Side-chain substitutions in a nanobody designed against a nuclear transport factor 2 family protein

The target is a nuclear transport factor 2 family protein from Actinomycetota, possibly a single domain of it: MTRVRAESSGGAMDPQKVLALCREHAGAEAEYDVERVLATLVAQPRFEFFPLRKHITGRASIEKFYREQYPKFGPTVAGYEVIGEWTNEIAALQEYTIDVTEADGSTTRYYVISMMPGDDETGLLTGERLYCDEGFVRALLGPLFDLLQPIV

The starting nanobody, numbered sequentially along its chain, is: QVQLVETGGGLVQAGGSLRLSCAASGSTSSISLNGWFRQAPGKEREFVATIIKSSGSTYYADSVKGRFTISRDNGKNMVYLQMHSLKPEDTAIYYCAAGVIDYSSGLRFKSYWGQGTQVTVSS

All structures and binding outcomes here are computed predictions, with no affinity measurements behind them.

The first candidate, K110->R in CDR3, is predicted to be helpful. Both side chains rest against A78 on a target strand, while binder T50 loses its hold on target P71, so the contacts do not explain the gain. This design becomes the current lead.

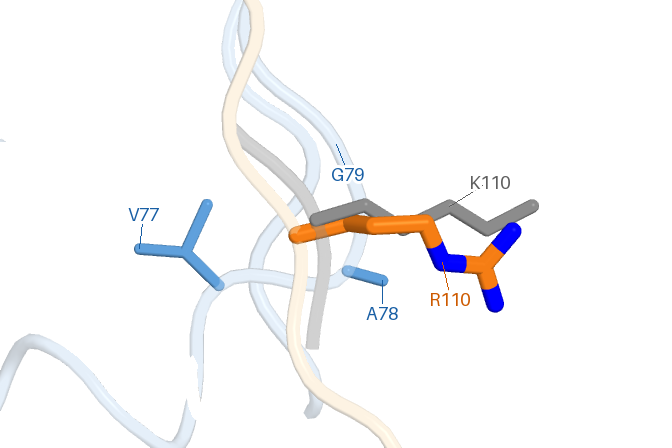
K110->R beside target V77, A78 and G79, with the old side chain in gray, the new one in orange and target residues in blue. Dashes in these pictures mark polar contacts in a single prediction; the discussion ignores those that don't recur across predictions.

Combining I101->L with R110->G in CDR3 is predicted to be very harmful. In the current lead, I101 lies against helical target residues A30 and E31, and R110 against A78; the candidate cannot be placed reliably on the target. Leucine branches differently and glycine loosens the backbone, but neither substitution can be singled out.

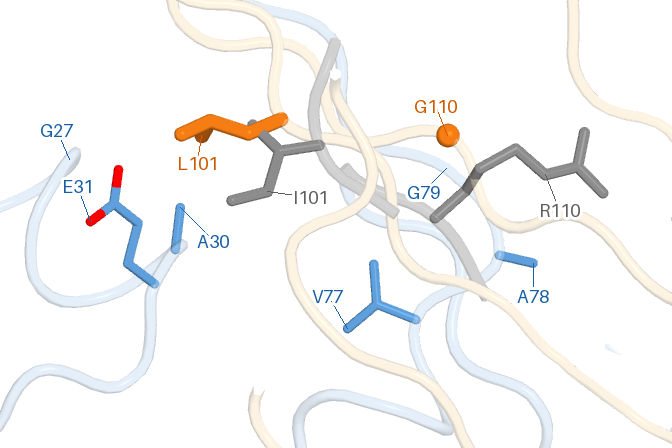
I101->L and R110->G with target G27, A30, E31, V77, A78 and G79.

For R108->I, also in CDR3, the prediction is again severe harm. The arginine lies along target E81 and forms a salt bridge with it, whereas isoleucine yields no dependable model of the complex. A branched hydrocarbon may be ill suited to this spot beside an acidic strand residue.

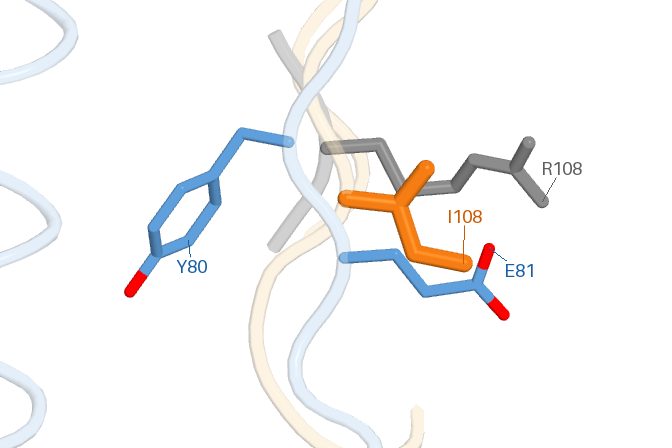
R108->I near target Y80 and E81.

I101->S is predicted to be harmful. Serine donates a hydrogen bond to the backbone of target A30 but gives up isoleucine's packing against A30 and E31. Nonpolar coverage of this helix appears to be worth more than the polar contact.

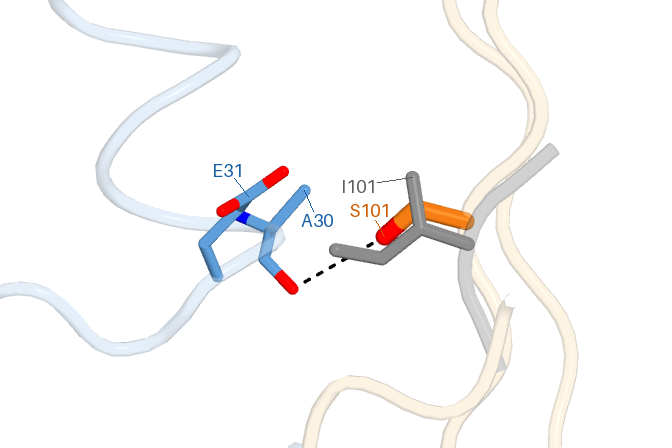
I101->S at target A30 and E31.

In CDR2, Y59->I is predicted to be very helpful. Tyrosine hydrogen-bonds to the backbone of target R67 and touches R67, E68 and P71; isoleucine settles further along that helix, against P71 and K72. Binder R45 and W113 also gain hydrogen bonds to the backbone of target T101 and P75, respectively. The compact side chain may fit the proline ring and lysine stem better, letting the framework seat more closely. The current lead now carries R110 and I59.

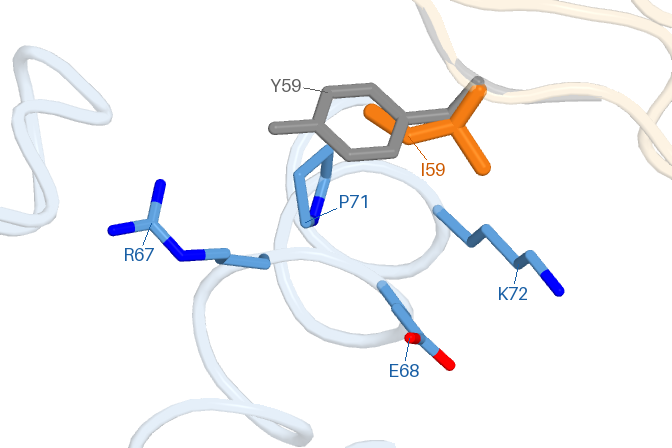
Y59->I alongside target R67, E68, P71 and K72.

R108->S is predicted to be harmless but brings no gain, so arginine stays. The salt bridge with target E81 disappears, and serine only grazes target Y80. The charge pair therefore seems dispensable here, and the earlier result may reflect isoleucine's shape or hydrophobicity, although it arose in a different background.

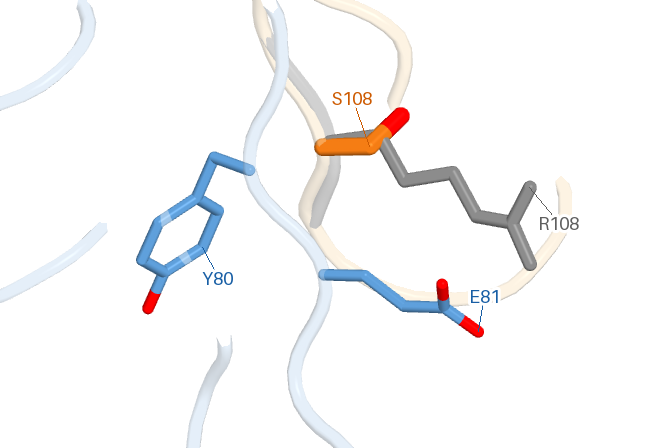
R108->S near target Y80 and E81.

Substantial harm is predicted when L107->P accompanies R110->N. Leucine in CDR3 spans target A26, A30 and Y80, between helix and strand, while proline just skims Y80 and V82. Asparagine trades arginine's packing on A78 for faint contact along target V77 to Y80, and binder R108 loses its salt bridge. Proline could distort the loop, but the two effects cannot be separated.

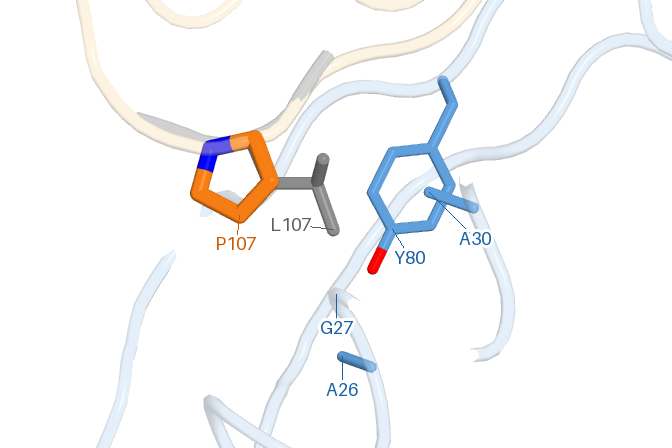
L107->P with target A26, G27, A30 and Y80.

The CDR1 substitution L33->D is predicted to be strongly harmful. Leucine nestles among target Y32, P71 and P75, and with aspartate no trustworthy binding arrangement emerges. Burying a carboxylate among aromatic and proline rings would strip it of water without supplying a countercharge.

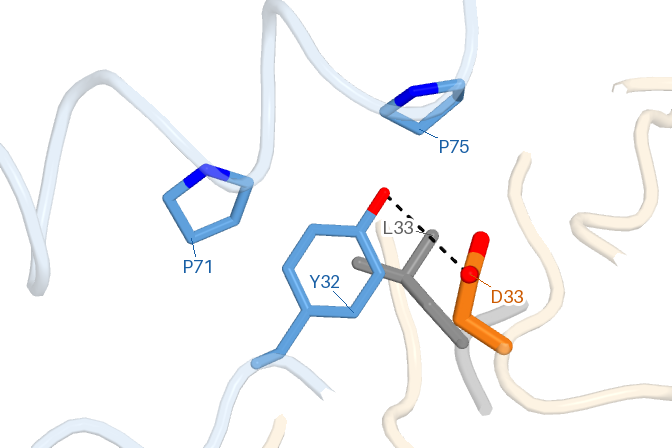
L33->D among target Y32, P71 and P75.

I52->T, in CDR2, is predicted to be harmless and leaves the current lead in place. Threonine keeps isoleucine's contact with target Y32 but not with P71, which binder T50 now touches. Binder S54 gains a hydrogen bond to the backbone of target Y32 and contact with target D33, while binder R45 loses its bond to target T101. These shifts apparently balance.

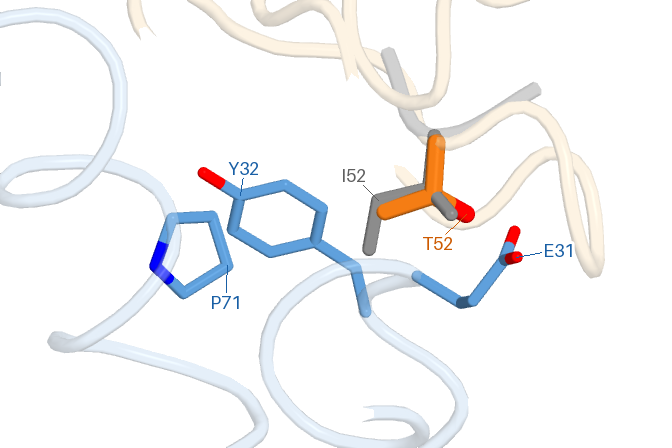
I52->T beside target E31, Y32 and P71.

Together, S32->Q in CDR1 and Y103->H in CDR3 are predicted to be neutral, and neither is retained. Glutamine still lies against target E31 and Y32 but lacks serine's hydrogen bond to the A30 backbone. Histidine scarcely reaches E31, to which tyrosine was hydrogen-bonded, and binder R108 stops packing against target E81. Unless the substitutions offset each other, these polar contacts contribute little.

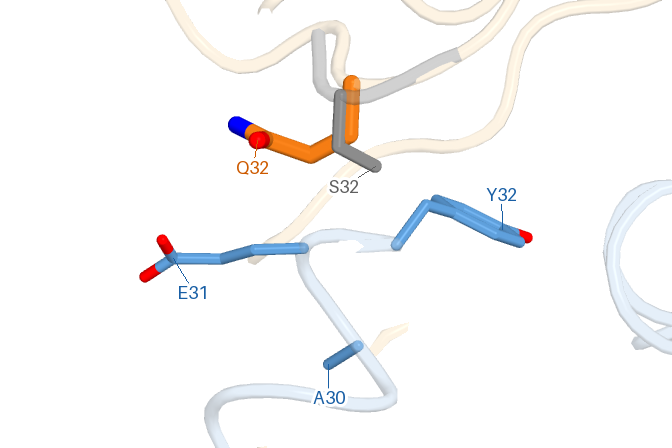
S32->Q at target A30, E31 and Y32.

The prediction for I101->V is that it is harmless, with no advantage over the current lead. Valine preserves contact with target A30 and E31, binder Y103 adds packing on E31, and binder L107 shifts from target A30 to G27. Unlike serine, valine keeps the branched, nonpolar character that seems to suit this helix.

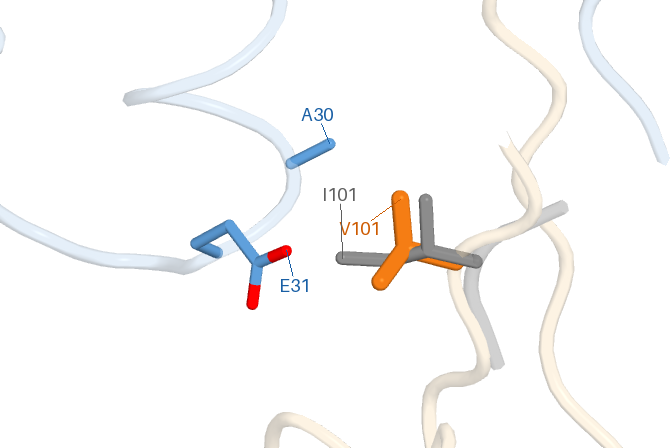
I101->V against target A30 and E31.

L107->M is predicted to be harmful. Methionine retains leucine's contacts with target A26 and Y80 but misses A30. Because the preceding candidate also loses that contact without penalty, the cause may instead be a slimmer, more flexible chain filling the space less well.

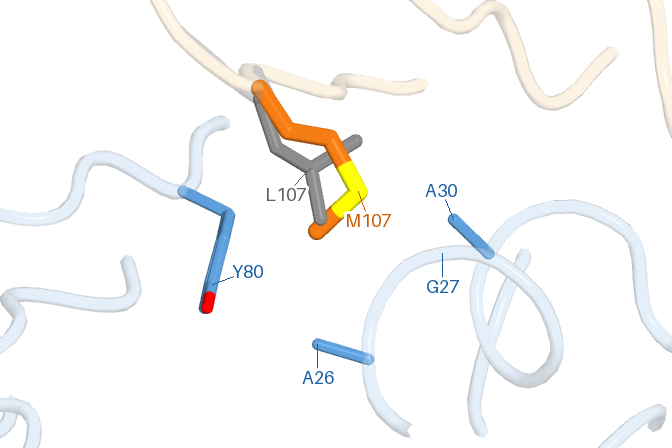
L107->M with target A26, G27, A30 and Y80.

S32->A is predicted to be harmless and is not carried forward. Alanine still touches target E31 and Y32 without the hydrogen bond to A30, and binder I59 slips off target K72. As with glutamine, the serine hydroxyl appears optional.

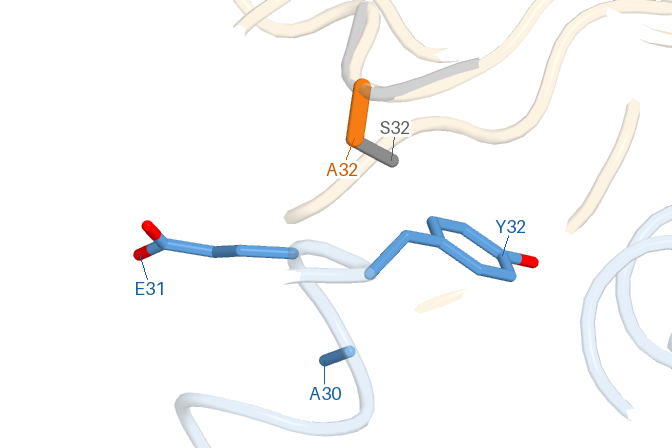
S32->A at target A30, E31 and Y32.

S111->N in CDR3 is predicted to be highly harmful. Serine hydrogen-bonds to the backbone of target G74 and P75; asparagine bonds to G74 and V77 instead. Main-chain pairing with V77 and packing on P75 survive, but binder R45 and W113 lose their hydrogen bonds to the target, and R110 leaves target A78. The larger amide may wedge the surfaces apart at the end of the target helix.

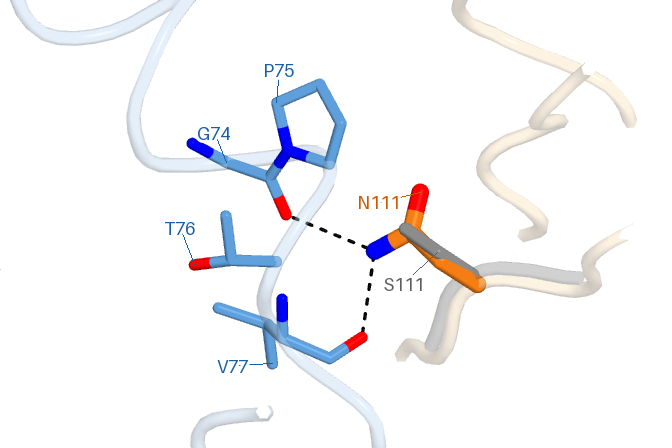
S111->N beside target G74, P75, T76 and V77.

Pairing G99->V with I101->V in CDR3 is predicted to be helpful. Glycine makes no lasting contact, whereas V99 reaches target Y32, G74 and P75, and binder W113 gains packing on P75. V101 keeps target A30 but not E31. Binder R45 loses its hydrogen bonds to target T101 and A103, and S111 its bond to G74. Since I101->V alone is neutral in the same background, the gain probably comes from V99 filling a nonpolar gap. Both substitutions are kept.

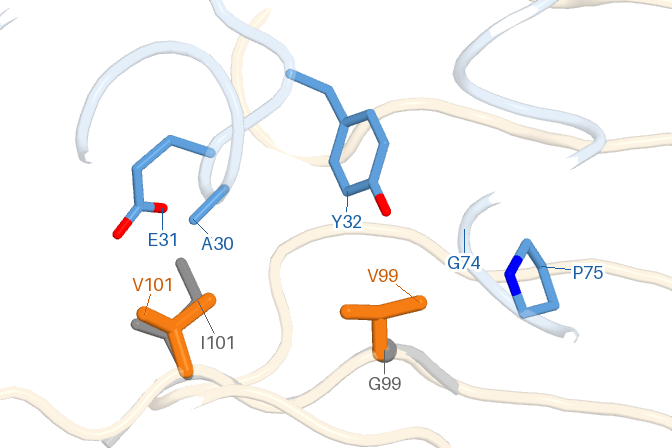
G99->V and I101->V with target A30, E31, Y32, G74 and P75.

This candidate is the best overall, carrying Y59->I, G99->V, I101->V and K110->R. It is predicted to bind far better than the starting nanobody, through a confidently modelled interface.

Its sequence is: QVQLVETGGGLVQAGGSLRLSCAASGSTSSISLNGWFRQAPGKEREFVATIIKSSGSTIYADSVKGRFTISRDNGKNMVYLQMHSLKPEDTAIYYCAAVVVDYSSGLRFRSYWGQGTQVTVSS

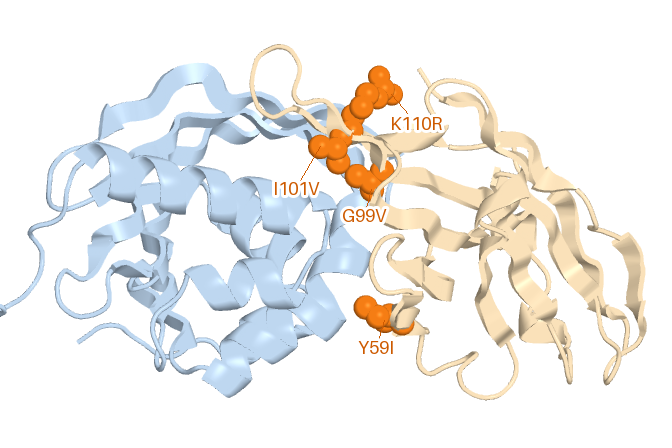
The complete final complex, with the target pale blue, the binder pale orange and side chains that differ from the start as orange spheres.

For this target, the predictions favor compact nonpolar side chains over the patch formed by its Y32, P71 and P75: leucine at binder position 33, isoleucine at 59 and valine at 99. Target A26 and A30 are well served by leucine at 107 and by isoleucine or valine at 101. Binder F109 and S111 pair main chain to main chain with target Y80 and V77, and the small serine is preferred to asparagine. Arginine is favored over lysine at 110, though it has no steady target contact in the final model. Binder positions 32 and 52, and probably 103, are more forgiving, and 108 accepts serine as well as arginine.

The predictions argue against aspartate at binder position 33, serine at 101, methionine at 107, isoleucine at 108 and asparagine at 111, and against combining L101 with G110 or P107 with N110. Overall, they reward close nonpolar fit more than individual side-chain hydrogen bonds or salt bridges.